The starting design is a 93-residue minibinder that lays its β-strands against an HTH LytTR-type domain-containing protein from Parabacteroides. All structures and outcomes described here are computed predictions rather than measurements.

The target: MNTLNFKEQTQVETAANASSCTDKNTLDNIFIKIQDHFRKISFSDILYIEASGSYCNFYLQTGKITVSYTLAETMQHLSELLFLRVHRSFIINKNHVTSYIGNTFYIGEHMIPIGRQYKKEILSHFNILGTIG

The starting design: GFVIVTLKGGGELVKILFDDDEDDDDDDYRTVAFWVRDAQGQVSLRAERIKPSRRSIRRFIRRLRVRSRRIRRFIFRLLRARSLDEIRRIAQQ

Predicted starting complex, target first:
Amino acid sequence: MNTLNFKEQTQVETAANASSCTDKNTLDNIFIKIQDHFRKISFSDILYIEASGSYCNFYLQTGKITVSYTLAETMQHLSELLFLRVHRSFIINKNHVTSYIGNTFYIGEHMIPIGRQYKKEILSHFNILGTIG
Amino acid sequence: GFVIVTLKGGGELVKILFDDDEDDDDDDYRTVAFWVRDAQGQVSLRAERIKPSRRSIRRFIRRLRVRSRRIRRFIFRLLRARSLDEIRRIAQQ
Repeated sequence: MNTLNFKEQTQVETAANASSCTDKNTLDNIFIKIQDHFRKISFSDILYIEASGSYCNFYLQTGKITVSYTLAETMQHLSELLFLRVHRSFIINKNHVTSYIGNTFYIGEHMIPIGRQYKKEILSHFNILGTIG
Repeated sequence: GFVIVTLKGGGELVKILFDDDEDDDDDDYRTVAFWVRDAQGQVSLRAERIKPSRRSIRRFIRRLRVRSRRIRRFIFRLLRARSLDEIRRIAQQ
């Protein structure tokens, strides 16, 4: 009578070469103070950010949040792998850009102008097949 | 500066971005971008530098996928405007 042996499963550990865990580009969220509490906002939920006077408007897939920070201050808390300052009044999430034509990014139906001083090398942040122009 | 105008009617939705690039020395041209959803739900995008002559504007509007005569007339007035302030005034009508 032959007995079948159960083969033991062996797990292979993968070598990890982690860099510093304090790199802001490893984050996927930002905590924003709303009235008297902090709200966690996932970077993937942010479509773009617009300056409006002394405020910034975060345009989320679910709505808008307004905060009392400048775009410059705000950009310091965002991943540069995902976010790009494209205008004195706009930061975009590159992963939500749906089209580019002329001096305009489209995030669905939202049109974001590209400022002249921001236009240099802006398309190098995107994977483009074909000729630009 | 810039202005975004939204026009709606006859099952059509048109969004227009007027960009006043303050560092652009060519005052004869205006940078304009369009997002158009026609009555069939089809979206089309356009971006051009347009000379604000009547002929150039009529030719440009003919190439848009916008059938509403009221919307086309409003686009003509907007593209003829001489400043962002005038565009804002027209858009409030």

The binder's Phe2 and Leu17 cover a largely nonpolar target patch formed by Phe90, Thr104, Met111 and Pro113. Its third strand sets Ala33 against target Thr104, makes a backbone hydrogen bond from Phe34 to target Tyr106, and rests Trp35 on target Tyr106 and Glu109. On the fourth strand, Leu45 and Ala47 meet target Ile101. The binder's Lys15 forms a salt bridge with target Glu109, and its Asp23 reaches target Arg116. Each mutant is built from, and compared with, the best design so far: the incumbent.

Is Leu13→Tyr/Leu17→Phe a help, a hindrance, or neither for binding the target?

A large hindrance, by prediction. On the binder's second strand, Leu13 only grazes target Glu109, while Leu17 nestles against target Thr104, Met111 and Pro113. The mutant cannot be placed reliably on the target. A ring may crowd position 17, but the effects of the two edits cannot be separated.

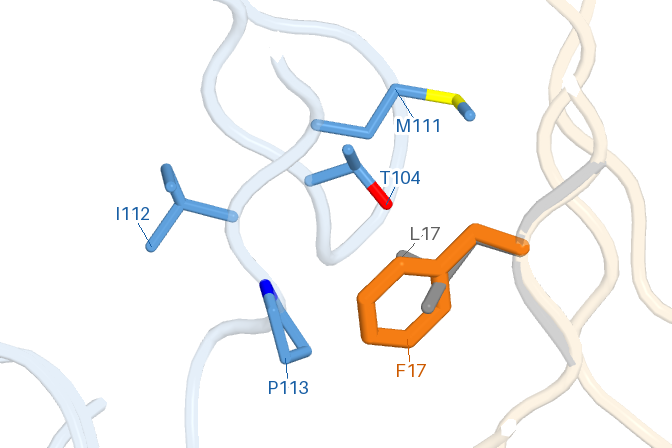
Leu17→Phe overlaid on the earlier design's pose, with the old side chain gray, the new one orange, and target Thr104, Met111, Ile112 and Pro113 blue. These views use one predicted model apiece and draw its polar contacts as dashes; the discussion ignores those that don't recur across predictions.

What is the expected binding outcome of Leu45→Phe?

Probably diminished binding. Both side chains lie against target Ile101 and Tyr106, and binder Trp35 even gains contact with target Met111, so the contacts do not explain the decline.

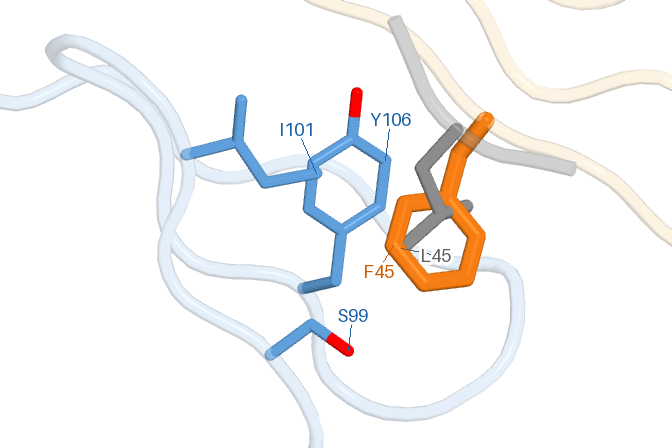
Leu45→Phe beside target Ser99, Ile101 and Tyr106.

Would the Asp19→Val mutant bind the target less well than the incumbent?

Yes, it is predicted to bind far less well. Asp19, on the second strand, brushes target Pro113 and Ile114, and with valine no dependable bound arrangement emerges. Valine branches close to the backbone, which may be awkward here.

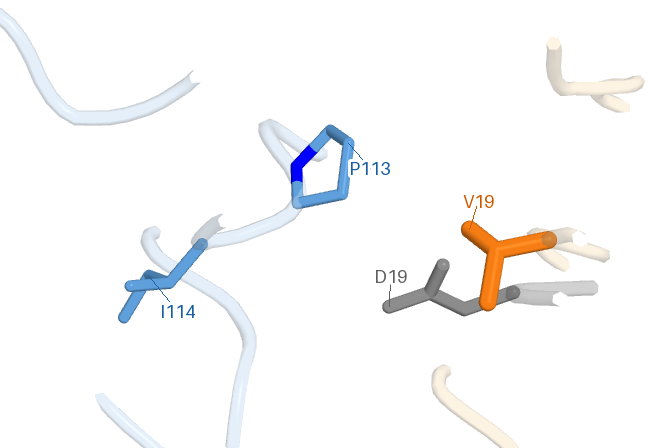
Asp19→Val overlaid on the earlier design's pose, near target Pro113 and Ile114.

Can Leu17→Trp be regarded as beneficial for engagement of the target?

No, it is predicted to be severely detrimental. Leucine fits against target Thr104, Met111 and Pro113, whereas the mutant's placement is uncertain. As the phenylalanine-bearing mutant also suggests, this site may lack room for an aromatic ring.

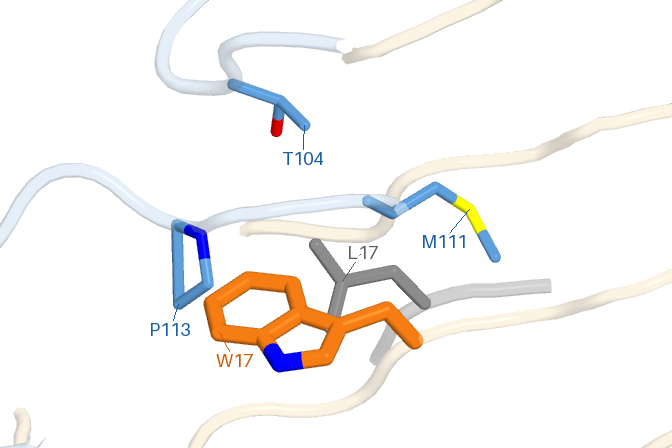
Leu17→Trp with target Thr104, Met111 and Pro113.

What is your verdict on Leu13→Ala/Phe34→Ile: a help, a hindrance, or neither?

A hindrance to modelled binding. Ala13 gives up leucine's faint touch on target Glu109. Ile34 only skims target Tyr106 and Met111, and the backbone hydrogen bond to Tyr106 disappears. Losing that bond is a plausible cause, though neither edit is tested alone.

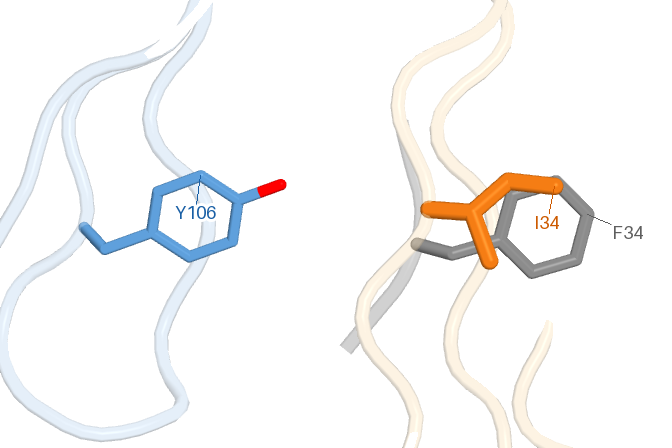
Phe34→Ile next to target Tyr106.

What is Phe2→Tyr/Val43→Ile expected to do to binding?

Probably improve it, and this mutant becomes the incumbent. On the first strand, Phe2 lies against target Phe90 and Pro113. Tyr2 lies against target Ser89 and Phe90 and adds a hydrogen bond to target Glu50, whose carboxylate is a natural partner for a hydroxyl. Elsewhere, binder Lys15 sits less snugly on target Glu109, and binder Asp23 loses its backbone hydrogen bond to target Arg116. Position 43, on the fourth strand, has no lasting contact before or after, but both edits go forward and neither can be credited alone.

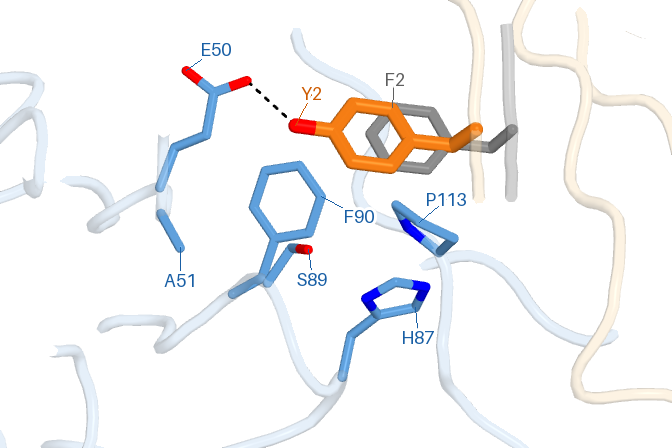
Phe2→Tyr among target residues including Glu50, Ser89, Phe90 and Pro113.

Would Asp19→Ala leave the design binding less well than the incumbent?

No, it is predicted to bind better, and the edit is kept. Aspartate and alanine both rest on target Pro113. Shedding a charge beside that nonpolar ring may help, provided the replacement is small: valine, tried on the starting design, is also uncharged but bulkier.

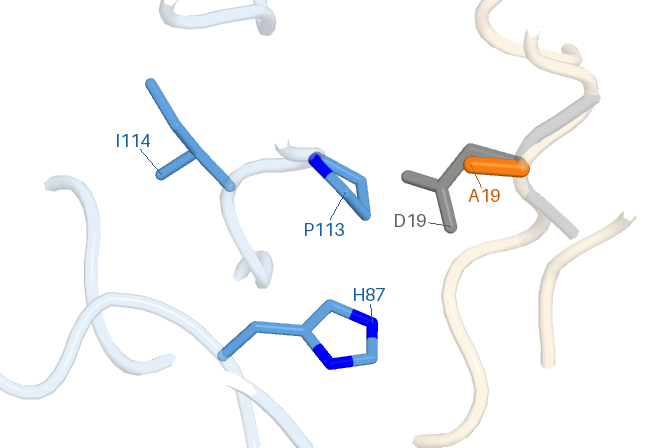
Asp19→Ala near target His87, Pro113 and Ile114.

Is Asp24→Glu beneficial for engaging the target?

No, it is inconsequential for predicted binding, and the incumbent stays. This loop aspartate has no regular partner on the target. The longer glutamate reaches target Arg116, but a new contact need not bring a gain.

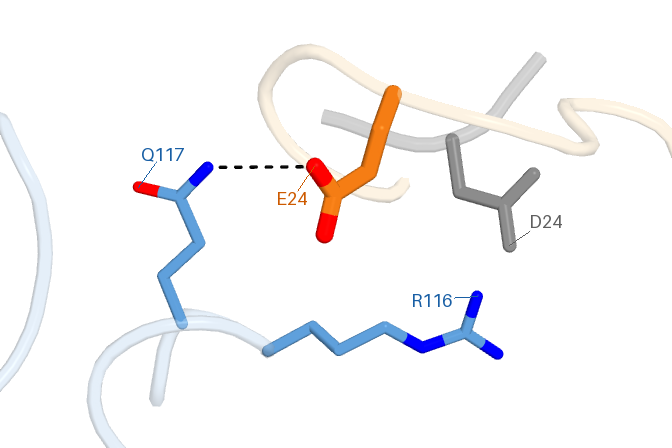
Asp24→Glu with target Arg116 and Gln117.

Does Asp27→Glu help binding, hinder it, or neither?

Neither, really, according to the prediction, so it is not kept. Both acids lack persistent target contact at this loop position, and the charge is unchanged.

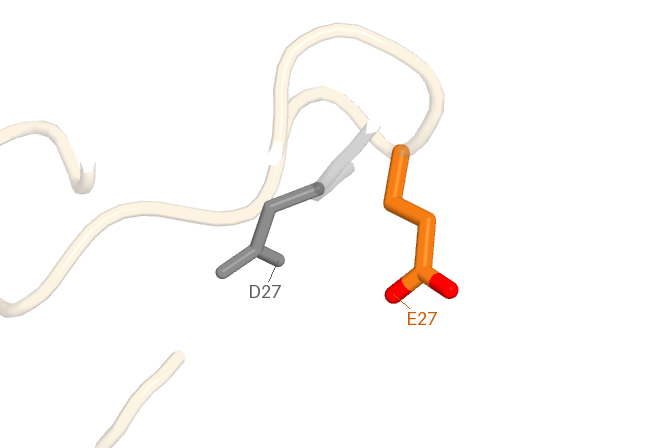
Asp27→Glu, with no target residue near enough to draw.

What binding outcome is expected from Asp24→Ile/Leu45→Ile?

Probably diminished binding. Position 24 still does not engage the target. Ile45 keeps leucine's partners, target Ile101 and Tyr106, but binder Trp35 loses the contact it has with target Met111 in the incumbent. Altered branching at 45 may disturb the fit nearby, although the loop's lost charge could also matter.

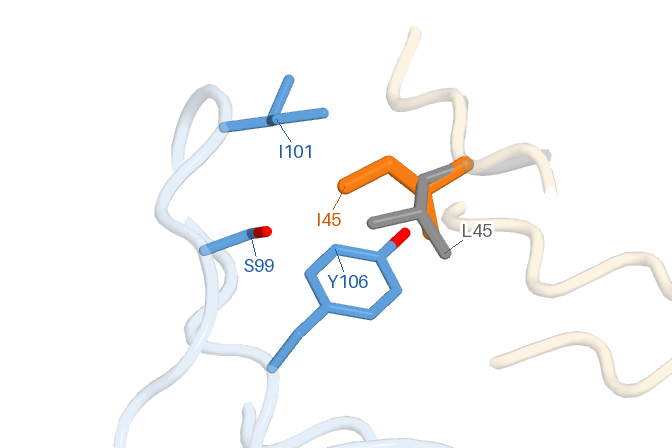
Leu45→Ile beside target Ser99, Ile101 and Tyr106.

Would the Ala33→Asn mutant bind less well than the incumbent?

Yes, far less well in the prediction. Asparagine keeps alanine's contact with target Thr104 and adds a hydrogen bond to it, but binder Arg46 loses a backbone hydrogen bond to target Tyr106. The larger side chain may wedge apart strands that alanine lets lie close.

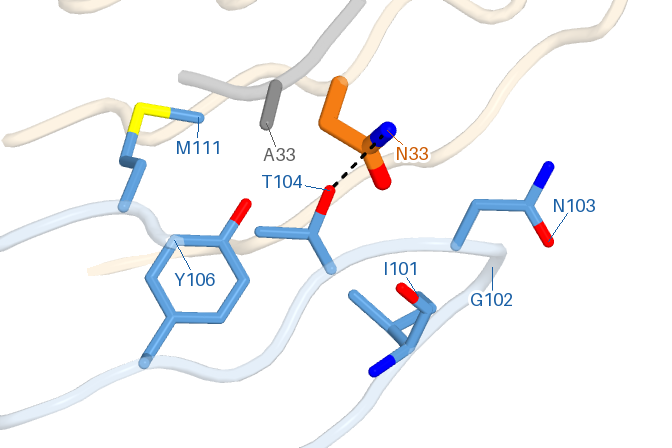
Ala33→Asn among target residues including Ile101, Thr104, Tyr106 and Met111.

Can Trp35→Arg be considered beneficial for binding?

No, its computed effect is strongly detrimental. Tryptophan spans target Tyr106, Glu109 and Met111, while arginine retains only Glu109. A flexible, charged chain seems a poor substitute for the broad ring, even with a new hydrogen bond from binder Asp23 to target Gln117.

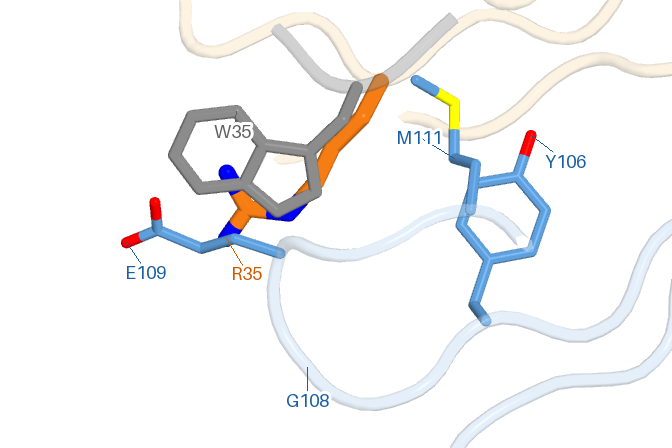
Trp35→Arg facing target Tyr106, Gly108, Glu109 and Met111.

And the verdict on Trp35→Val: help, hindrance, or neither?

A major hindrance to predicted binding. Valine still touches target Tyr106, Glu109 and Met111, and binder Arg37 gains a salt bridge to that glutamate. Presumably the small side chain covers much less of the same partners.

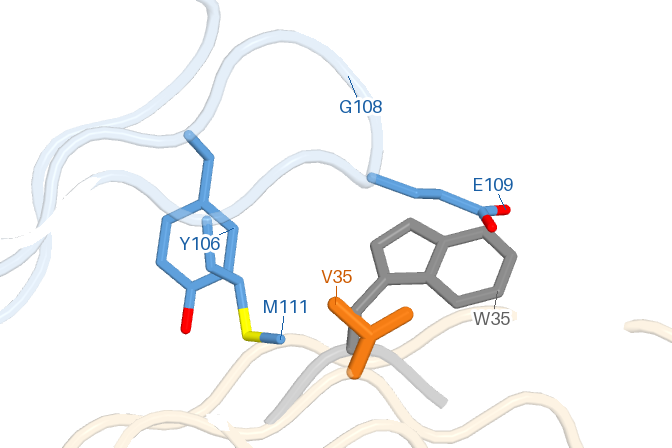
Trp35→Val with target Tyr106, Gly108, Glu109 and Met111.

What is the expected effect of Thr31→Asp?

Probably improved binding, making this the new incumbent. Thr31, on the third strand, lightly touches target Asn103 and Thr104. Aspartate settles against Asn103 and hydrogen-bonds to it, a good pairing of carboxylate and amide. The binder's loop also engages: Asp21 hydrogen-bonds to the backbone of target Arg116, and Asp23 meets and hydrogen-bonds to target Gln117. These links may together explain the gain.

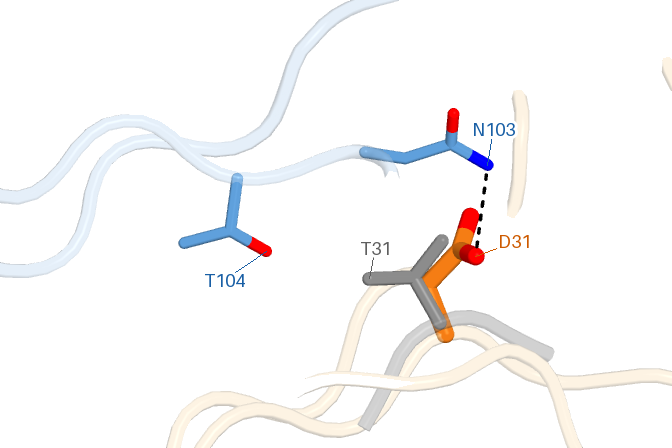
Thr31→Asp next to target Asn103 and Thr104.

Would the Trp35→Ala mutant hold the target less well than the incumbent?

Yes, predicted binding is far weaker. Alanine leaves target Tyr106 and Met111, touching only Glu109. Binder Arg37 and Ile43 pick up contacts with that glutamate, but Lys15 loses its salt bridge to it, and Asp23 lets go of target Gln117. The rearrangement apparently cannot make up for the missing ring.

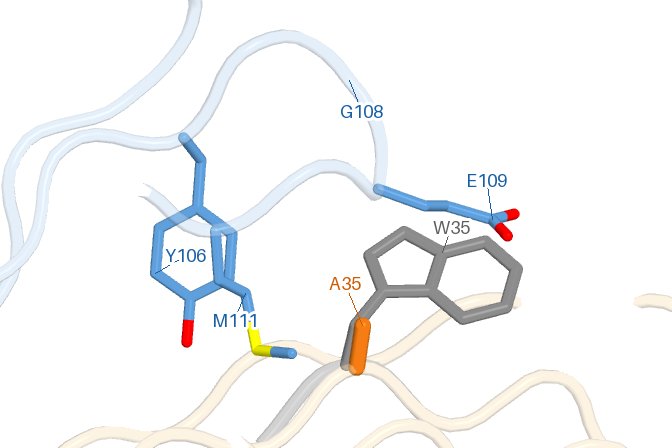
Trp35→Ala opposite target Tyr106, Gly108, Glu109 and Met111.

Does Asp21→Glu count as beneficial for engagement of the target?

No, it makes little predicted difference and is not carried forward. Both acids lean on target Arg116 and hydrogen-bond to its backbone. Glutamate also reaches target Gly115, but binder Asp23 parts from target Gln117, so the changes may cancel.

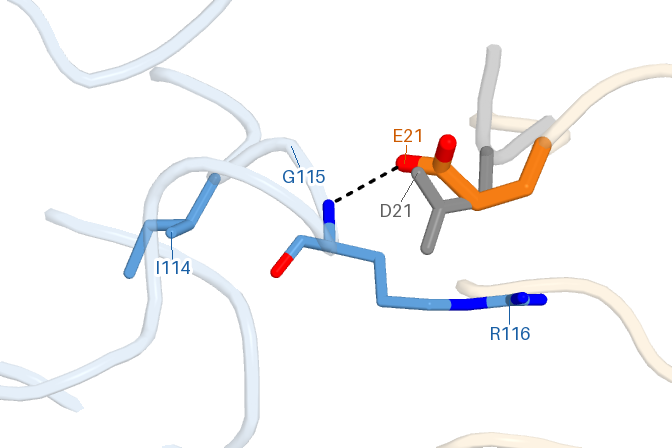
Asp21→Glu alongside target Ile114, Gly115 and Arg116.

Would you call Trp35→Leu a help, a hindrance, or neither?

A large hindrance to computed binding. Leucine keeps target Tyr106 and Glu109 but misses Met111. Binder Arg37 takes over the Glu109 salt bridge from Lys15, which now bonds to that residue's backbone, and Tyr2 gains target Pro113. Meanwhile, binder Asp21 and Asp23 lose their hydrogen bonds to the target. Even a sizeable nonpolar side chain seems unable to replace tryptophan's flat surface.

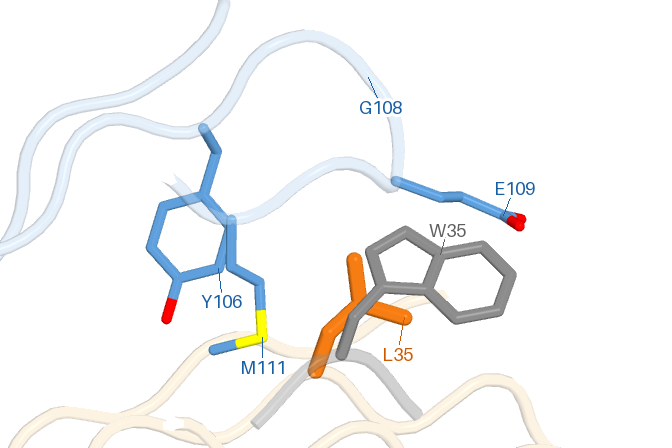
Trp35→Leu beside target Tyr106, Gly108, Glu109 and Met111.

Which design comes out best overall?

The one carrying Phe2→Tyr/Asp19→Ala/Thr31→Asp/Val43→Ile. It is predicted to bind far better than the starting design, and its interface is modelled with confidence.

Its sequence: GYVIVTLKGGGELVKILFADDEDDDDDDYRDVAFWVRDAQGQISLRAERIKPSRRSIRRFIRRLRVRSRRIRRFIFRLLRARSLDEIRRIAQQ

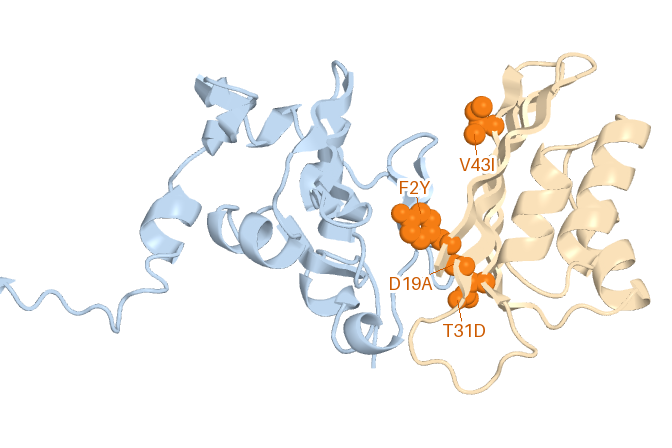
The whole final complex, with the target pale blue, the binder pale orange, and side chains that differ from the start as orange spheres.

What does this target want from a binder?

The predictions favor a closely fitted nonpolar core: tryptophan at 35 across target Tyr106, Glu109 and Met111, leucine at 17 on target Met111 and Pro113, and leucine at 45 on target Ile101 and Tyr106. Small alanines suit positions 19 and 33, and the backbone hydrogen bonds from binder Phe34 and Arg46 to target Tyr106 appear worth preserving.

Around that core they favor well-matched polar groups, notably aspartate at 31 for target Asn103 and possibly tyrosine at 2 for target Glu50, though that is tested only alongside Ile43. The best design also pairs Lys15 with target Glu109, and the loop acids at 21, 22 and 23 with target Arg116, Arg88 and Gln117, respectively. Lengthening the acids at 21, 24 or 27 brings no clear gain.

The predictions argue against replacing Trp35, putting aromatic rings at 17 or 45, and using valine at 19 or asparagine at 33. In these models, an extra hydrogen bond or salt bridge does not make up for a disturbed core.